Interviewer: The target is a putative bacteriocin export ABC transporter from Abiotrophia.

Target sequence: MIHLAHIDKKFGRHQVLKDVNLDVPAHSFTVIHGKSGSGKSTLLNILGLLTHYDAGQYQLFGQPAPAPYSSQAMKLRREAISYVFQNFALIDNESIEQNLKLASHYLPKSQASRQAMLAALEAVNLDLPLKTKVYTMSGGEKQRLALARLKLRDSRLILADEPTGSLDAENKTIIIQLLRSFADQGKAVLVVTHDPDFLEVADSRMELN

Starting antibody Fv, with heavy (HC) and light (LC) chains each numbered sequentially: VH: QVQLQESGPGLVKPSETLSLTCTVSGFSDEVYDLHWVRQAPGKGLEWLGVIESDGITLYNTPFTSRLTISVDTSKNQFSLKLSSVTAADTAVYYCARSKNGAFSHWGQGTLVTVSS VL: EIVLTQSPDFQSVTPKEKVTITCRASQSVYIFVHWYQQKPDQSPKLLIKHASFLESGIPSRFSGSGSGTDFTLTINSLEAEDAATYYCQQSFDRPFTFGQGTKLEIK

In silico complex, binder last:
């Protein structure tokens, strides 16, 4: 749950965001679109507690958002906010299993832990064994592995920056629908993209100029 | 080109164990999960379960007490065992490979009849 | 478990006609529905994956559409070889389930 009122952001003399107002409820899929250079990634970084804003009000989960340097922000970034980037943030020379374990320190060592990883892979339609090395996977498969990590982290907010860049049409459609399903399951999902295919599944949309 | 072939006895007596083998052939650099699906005569398709290459299995709920799926990687063979069979277990049994949830490759199927 | 209901159960059709088969899921399965053709004494053959994506080697007269709970397989200009039983299948949740089938016959 995100509420922005009158958010401004500048870098030197360059005004990147001016008077930005946004509401992102739980159970929602929000798309922010616009031309390259319109401030979409800057907005995501503010929302993800990665950078400051210069003016306005930002409420996160019903509370004033903590400063990006604070211990509260570090905890939120670790436990409640998940980022999806087209670069995947995966370790290529490690297996699916190793990448899932590194993303979640709360997985037990038991058979239930393995079952949780298999359930997460099923939830993203990734039909590959846990021992598969990531460097052998396609871009679409790597992106779905990144989404499986979200299932294991139980985050409340998903921030995605161009999550389907360079994917073929089938894999793009799969990623869009998986993100839609996460919103339906109770998460707040916010996608920054210029791909119009996201608009068909969005609950709300915002254009940045 | 991956190819799948089921083999085993076509006739099994009631209360005995149905045992089938799926042989996987063809050149592939990819590792796959294998599924068993059956079709009773004149009826639709029923998913039985899956085995992953590391031996982990998941079974459809009605079969958890009777079904065993296993792999012998040295022979590229997957096995199905269904214990305590009845006439209701008469079906064509398929092994199949999925990719992204779709069954892209199927064996030709083998009919197993459960009869006294 | 997710129930898939196909309509119609049976259809007698004339060659060159457009044929539409529907599949309705008991809950949303998003786009995770696949379509198969099965001829007598043959294995199922994958036609359409993820609601709308044509499998390699399948003629372009076949198409699929839909999302959520309602899905459609279309044969745009029926050929005699298309007489078969057609199944939808969902992969959104385990167990994977199939529709009851739609049998197409040539008039």
């Amino acid at each position: 749950m995100i509420h922005l009122a009158h958010i401004d952001k500048k870098f030197g003399r360059h005004q990147v965001l001016k008077d930005v107002n946004l509401d992102v409820p739980a159970h929602s899929f929000t798309v922010i679109h616009g031309k390259s250079g319109s401030g979409k990634s800057t907005l995501l970084n503010i929302l993800g507690l990665l950078t400051h804003y210069d003016a306005g009000q930002y409420q996160l989960f019903g509370q004033p958002a903590p400063a990006p340097y604070s211990s509260q922000a570090m905890k939120l970034r670790r436990e409640a906010i998940s980022y999806v980037f087209q670069n995947f943030a995966l370790i290529d020379n490690e297996s699916i299993e190793q990448n899932l374990k590194l993303a979640s320190h709360y997985l037990p060592k038991s058979q239930a832990s393995r079952q949780a990883m298999l359930a997460a892979l099923e939830a993203v339609n990734l039909d590959l064994p846990l021992k598969t090395k990531v460097y052998t996977m396609s871009g679409g498969e790597k992106q779905r592995l990144a989404l499986a990590r979200l299932k294991l982290r139980d985050s409340r907010l998903i921030l995605a920056d161009e999550p389907t860049g360079s994917l073929d049409a089938e894999n793009k459609t799969i990623i869009i629908q998986l993100l839609r399903s996460f919103a339906d399951q109770g998460k707040a999902v916010l996608v920054v993209t210029h791909d119009p295919d996201f608009l068909e599944v969005a609950d709300s949309r915002m254009e940045l100029n | 080109q991956v190819q799948l072939q089921e083999s085993g006895p076509g006739l099994v007596k009631p209360s005995e164990t149905l045992s089938l083998t799926c042989t996987v052939s063809g050149f592939s650099d990819e590792v796959y999960d294998l599924h068993w699906v059956r079709q009773a005569p004149g009826k639709g398709l029923e998913w039985l379960g899956v085995i992953e290459s590391d031996g982990i299995t998941l079974y459809n709920t009605p079969f958890t007490s009777r079904l065993t799926i296993s792999v012998d990687t040295s022979k590229n063979q997957f096995s199905l065992k269904l214990s305590s069979v009845t006439a209701a277990d008469t079906a064509v049994y398929y092994c199949a490979r999925s990719k992204n949830g779709a069954f892209s490759h199927w064996g030709q199927g083998t009919l197993v009849t459960v009869s006294s | 478990e997710i129930v898939l209901t196909q309509s119609p159960d049976f259809q007698s059709v004339t060659p060159k006609e457009k044929v539409t088969i529907t599949c309705r899921a008991s809950q949303s399965v998003y786009i995770f529905v696949h379509w198969y053709q099965q001829k007598p004494d043959q294995s199922p053959k994958l036609l359409i994956k993820h609601a709308s994506f044509l499998e390699s080697g399948i003629p372009s007269r076949f198409s699929g559409s839909g999302s959520g709970t309602d899905f459609t397989l279309t044969i745009n200009s029926l050929e005699a070889e298309d007489a078969a039983t057609y199944y939808c299948q969902q992969s959104f949740d385990r167990p994977f389930t199939f529709g009851q089938g739609t049998k197409l016959e040539i008039k």

Designer: The structures and all effects on binding are computed rather than measured, reflecting how a structure prediction model judges each interface.

Interviewer: What does the first swap, HC N100S in CDR-H3, do?

Designer: It is predicted to improve binding, and this mutant becomes the current lead. The asparagine has a backbone hydrogen bond to target D127 and a hydrogen bond to target R144, and serine keeps both. The smaller polar side chain may fit more easily, but the contacts alone don't explain the gain.

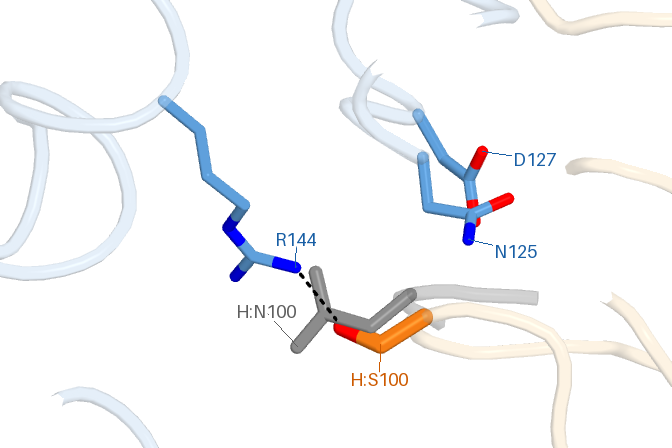
HC N100S, with the old side chain in gray, the new one in orange, and target N125, D127 and R144 in blue. Here and below, any dashes link polar atoms that lie close in one sampled model; a bond that most other predictions lack is treated as absent in the text.

Interviewer: How about LC R94T, in CDR-L3?

Designer: That is predicted to impair binding severely, so arginine stays. It lies against target E122 and forms a salt bridge with it. Threonine is short and uncharged, so it probably cannot replace that pairing, although the mutant has no reliable bound structure to inspect.

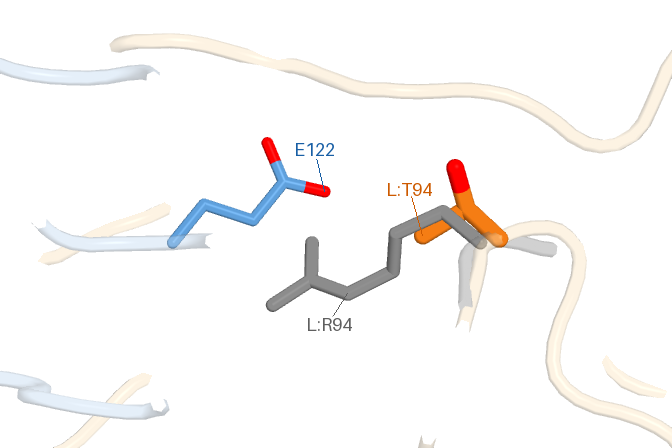
LC R94T near target E122, with the mutant laid onto the earlier design's pose.

Interviewer: What happens with HC D33N, in CDR-H1?

Designer: Binding is predicted to improve, and the swap joins HC N100S in the current lead. The aspartate puts a negative charge near target D127, which is also negative. Asparagine is similar in size but neutral, and it rests against target P129. Relief of that repulsion is a likely reason for the gain.

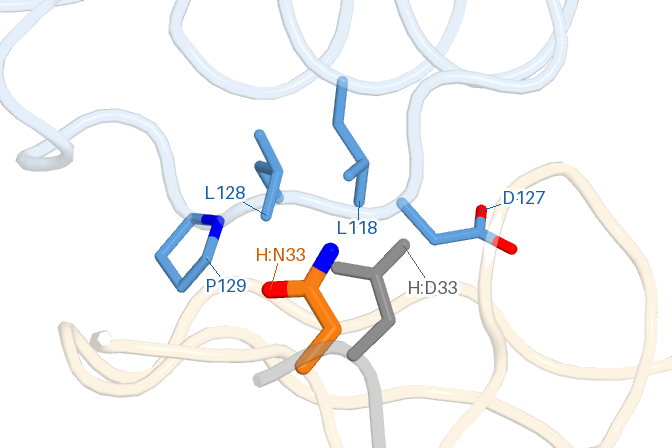
HC D33N with target L118, D127, L128 and P129, the old binder laid onto the new pose.

Interviewer: And LC Y30L, in CDR-L1?

Designer: Leucine is predicted to impair binding, so it is dropped. Tyrosine spreads across target R180, S181 and D184 on a helix and hydrogen-bonds to D184. Leucine, with neither ring nor hydroxyl, reaches only S181. Elsewhere, LC K49 settles against target E170 and LC R94 gains a backbone hydrogen bond to target E122, while LC D93 brings a like charge near E122. The added contacts apparently don't make up for the tyrosine.

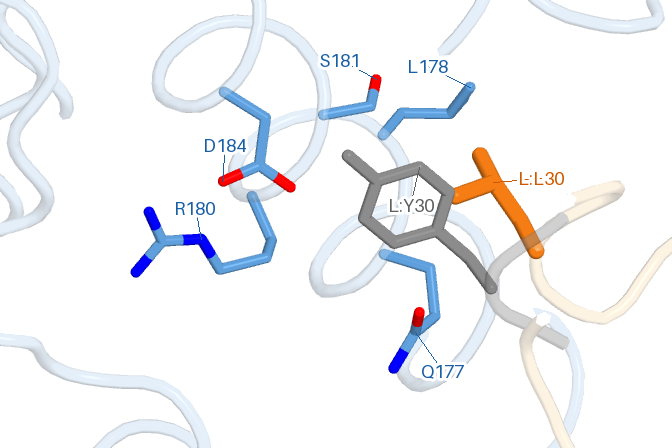
LC Y30L beside target Q177, L178, R180, S181 and D184.

Interviewer: In CDR-L2, what comes of LC F53K?

Designer: The prediction is sharply impaired binding, and the current lead stands. Phenylalanine covers target A169, E170 and T173, whereas lysine meets only E170. The salt bridge from LC K49 to target E170 also goes, as does the packing of LC Y30 on target D184 and LC R94 on target E122. A lysine beside a glutamate looks attractive, but this patch of helix seems to prefer a broad, flat ring.

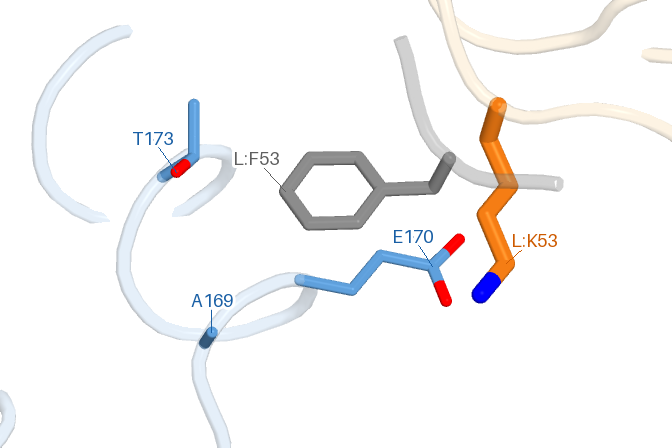
LC F53K beside target A169, E170 and T173.

Interviewer: Back in CDR-L3, how does LC R94D fare?

Designer: It is predicted to impair binding greatly and is not kept. In the current lead, arginine leans on target E122, while the mutant cannot be placed on the target with confidence. Aspartate could repel E122, but neutral threonine also fares badly, so the shared cause is probably the loss of arginine's reach and positive charge.

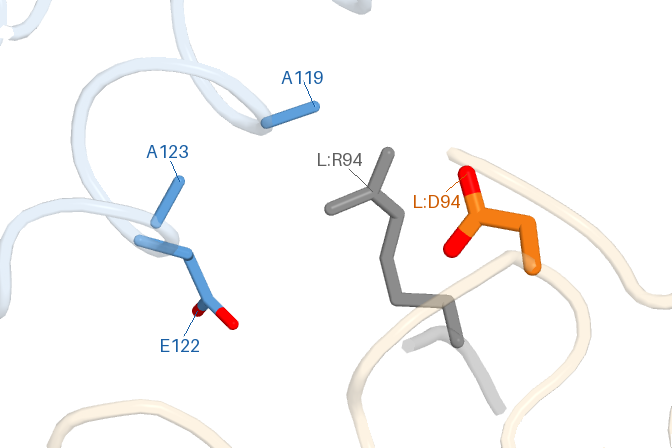
LC R94D with target A119, E122 and A123.

Interviewer: What about LC I31L, in CDR-L1?

Designer: This swap is predicted to impair binding, so isoleucine remains. It sits against target T173, I174 and Q177, and leucine loses I174. Across the interface, HC D54 loses its salt bridge to target R114, while HC N33 gains contact with target D127 and HC L58 with target L118. The two side chains are the same size, which suggests that where they branch matters against this helix.

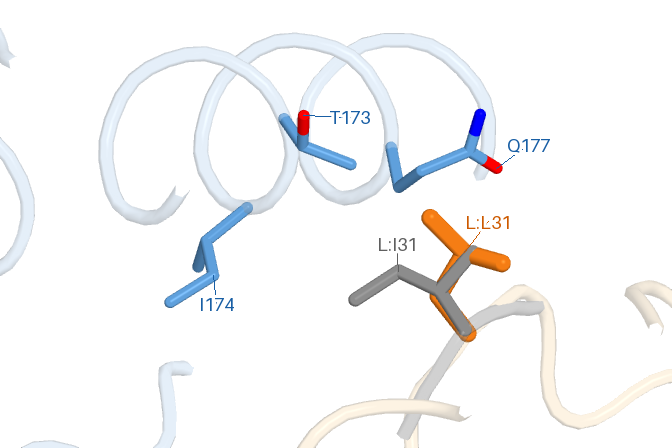
LC I31L beside target T173, I174 and Q177.

Interviewer: What if HC F103M in CDR-H3 is paired with LC Y30F in CDR-L1?

Designer: Together they are predicted to impair binding severely, and neither is carried forward. HC F103 has no consistent target contact, though it might support its loop or the pairing of the chains. LC Y30 covers target R180, S181 and D184, and phenylalanine lacks the hydroxyl for its hydrogen bond to D184. The mutant gives no trustworthy pose, and the loss cannot be assigned to either swap alone.

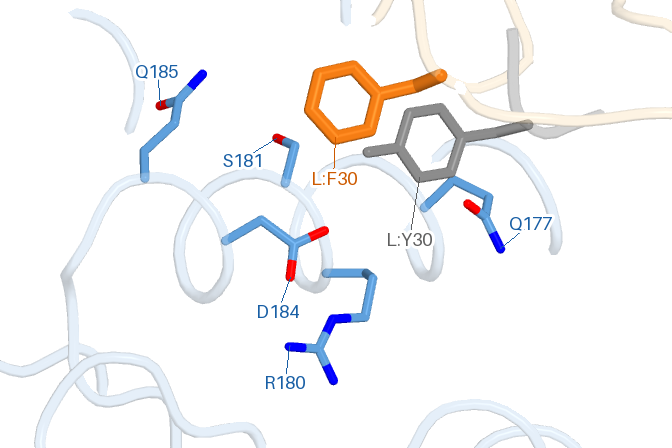
LC Y30F with target Q177, R180, S181, D184 and Q185.

Interviewer: How does HC I56S, in CDR-H2, compare?

Designer: Predicted binding is about the same, so the current lead holds. Isoleucine lies against target R114 and L118, while serine only grazes L118. That packing appears to contribute little, since giving up most of it has no clear cost.

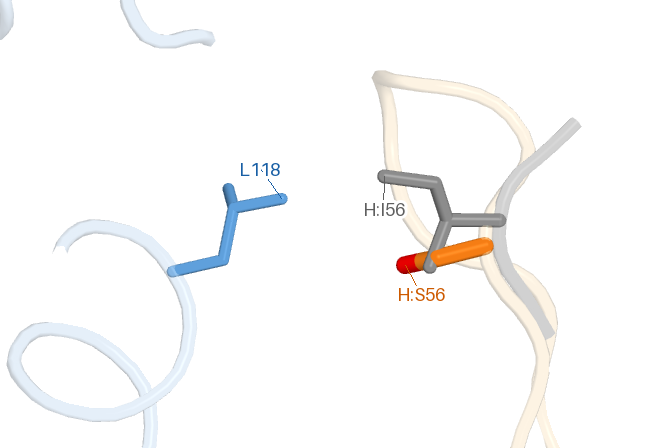
HC I56S near target L118, with the old binder laid onto the new pose.

Interviewer: And HC S98T in CDR-H3 together with LC D93S in CDR-L3?

Designer: The pair is predicted to improve binding, and both swaps enter the current lead. At HC 98, serine and threonine each hydrogen-bond to target D127. At LC 93, neither residue holds a lasting target contact. Threonine's extra methyl might steady the loop, and LC D93S removes a negative charge that lies near target E122 in the starting design. The contacts don't account for the gain, though, and neither swap can take the credit alone.

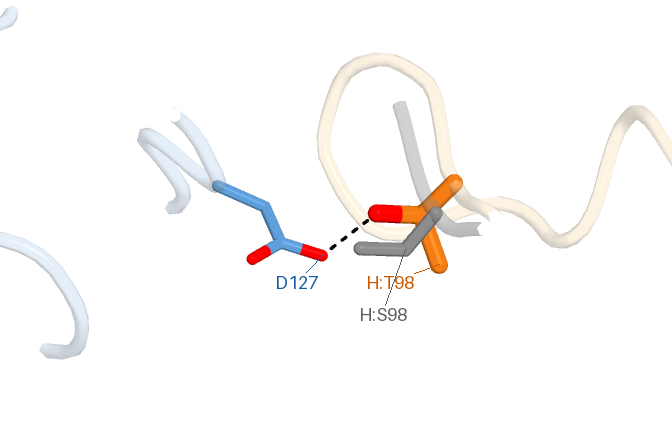
HC S98T beside target D127.

Interviewer: What does HC T57A do in CDR-H2?

Designer: It leaves predicted binding essentially unchanged and is not adopted. Neither threonine nor alanine engages the target consistently, so the hydroxyl and methyl are probably dispensable here.

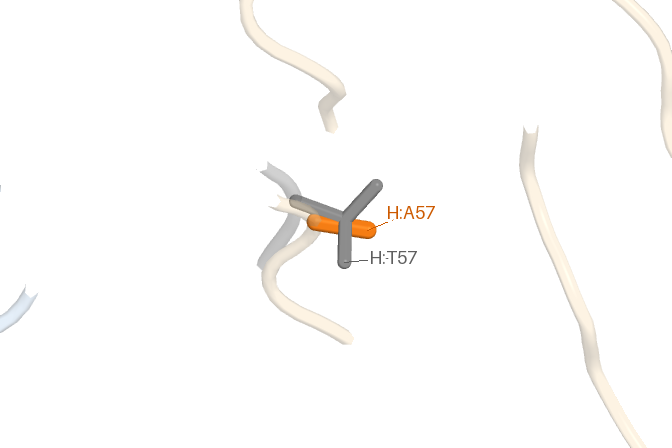
HC T57A, with no target residue close enough to be drawn.

Interviewer: And HC H35N, in CDR-H1?

Designer: No real change in binding is predicted, so histidine stays. Neither side chain keeps in touch with the target. LC Y30 picks up contact with target Q177 in this mutant, with no evident benefit.

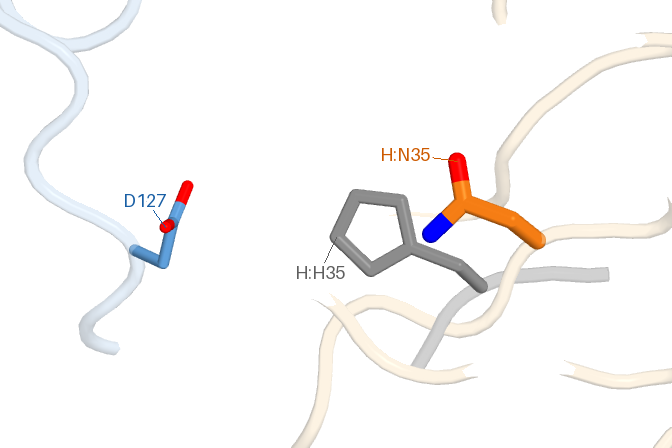
HC H35N with target D127.

Interviewer: What is the effect of LC F32L, in CDR-L1?

Designer: Binding is predicted to be heavily impaired, and the current lead keeps phenylalanine. The ring nestles against target I174, Q177 and L178, a largely nonpolar patch of helix. With leucine, no dependable bound arrangement emerges. Being hydrophobic is apparently not enough here, and the ring's size and flatness probably matter.

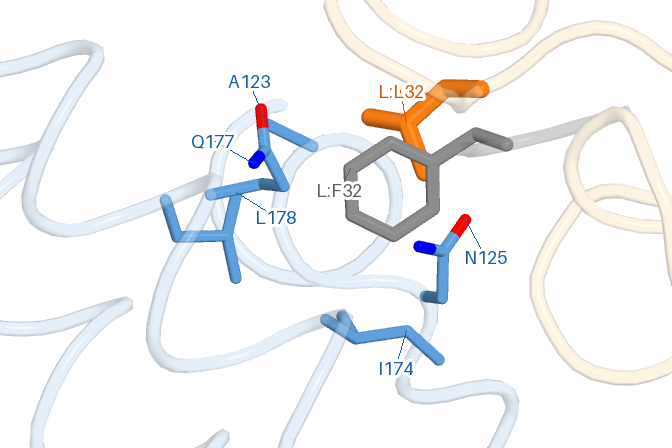
LC F32L with target A123, N125, I174, Q177 and L178.

Interviewer: How about HC V31Y, in CDR-H1?

Designer: The prediction for binding stays about level, and the swap is left out. Valine only brushes target P129, and the much larger tyrosine does the same. The extra bulk seems to find nothing more to hold.

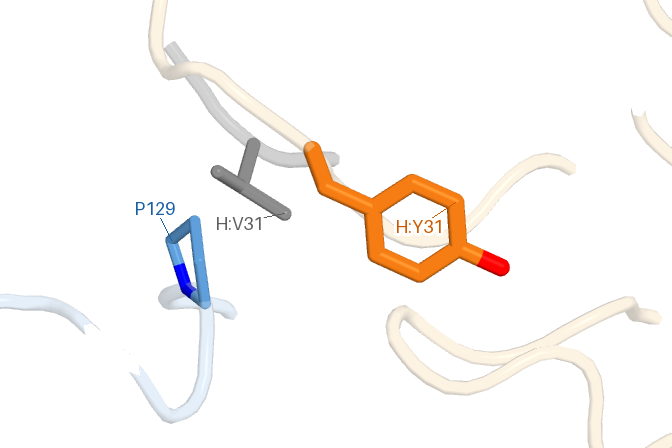
HC V31Y near target P129, with the old binder laid onto the new pose.

Interviewer: Which design ranks best overall?

Designer: The one carrying HC D33N, HC S98T, HC N100S and LC D93S. Its predicted binding is far better than the start's, and its interface is modelled with confidence.

Its sequence: VH: QVQLQESGPGLVKPSETLSLTCTVSGFSDEVYNLHWVRQAPGKGLEWLGVIESDGITLYNTPFTSRLTISVDTSKNQFSLKLSSVTAADTAVYYCARTKSGAFSHWGQGTLVTVSS VL: EIVLTQSPDFQSVTPKEKVTITCRASQSVYIFVHWYQQKPDQSPKLLIKHASFLESGIPSRFSGSGSGTDFTLTINSLEAEDAATYYCQQSFSRPFTFGQGTKLEIK

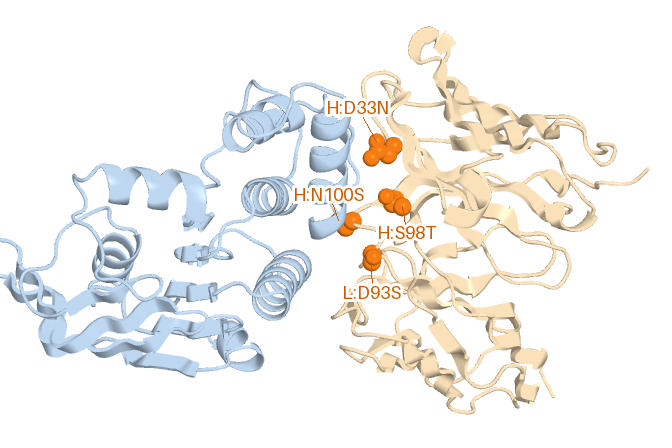
The whole final complex, with the target in pale blue, the binder in pale orange and the side chains that differ from the start as orange spheres.

Interviewer: So what does this target want from a binder?

Designer: The predictions favor closely fitted light-chain side chains along the target's helical stretch from A169 to D184. That means aromatic rings at LC 32 and LC 53, isoleucine at LC 31, and tyrosine at LC 30, where it can hydrogen-bond to target D184. They also favor a long, positive arginine at LC 94 beside target E122. In the best design, LC K49 and LC H50 engage target E170, LC S91 hydrogen-bonds to target N125 and LC F92 meets target S181, though no mutant tests those positions.

Around the target loop bearing D127, they favor compact, neutral, polar residues: asparagine at HC 33 and serine at HC 100, which bonds to target R144. Threonine at HC 98 and serine at LC 93 are favored as a pair. HC 31, 35, 56 and 57 each tolerate the one swap tried.

The predictions argue against negative charge near target D127 or E122, against replacing the rings at LC 30, 32 and 53 with non-aromatic side chains, and against treating leucine as a stand-in for isoleucine at LC 31.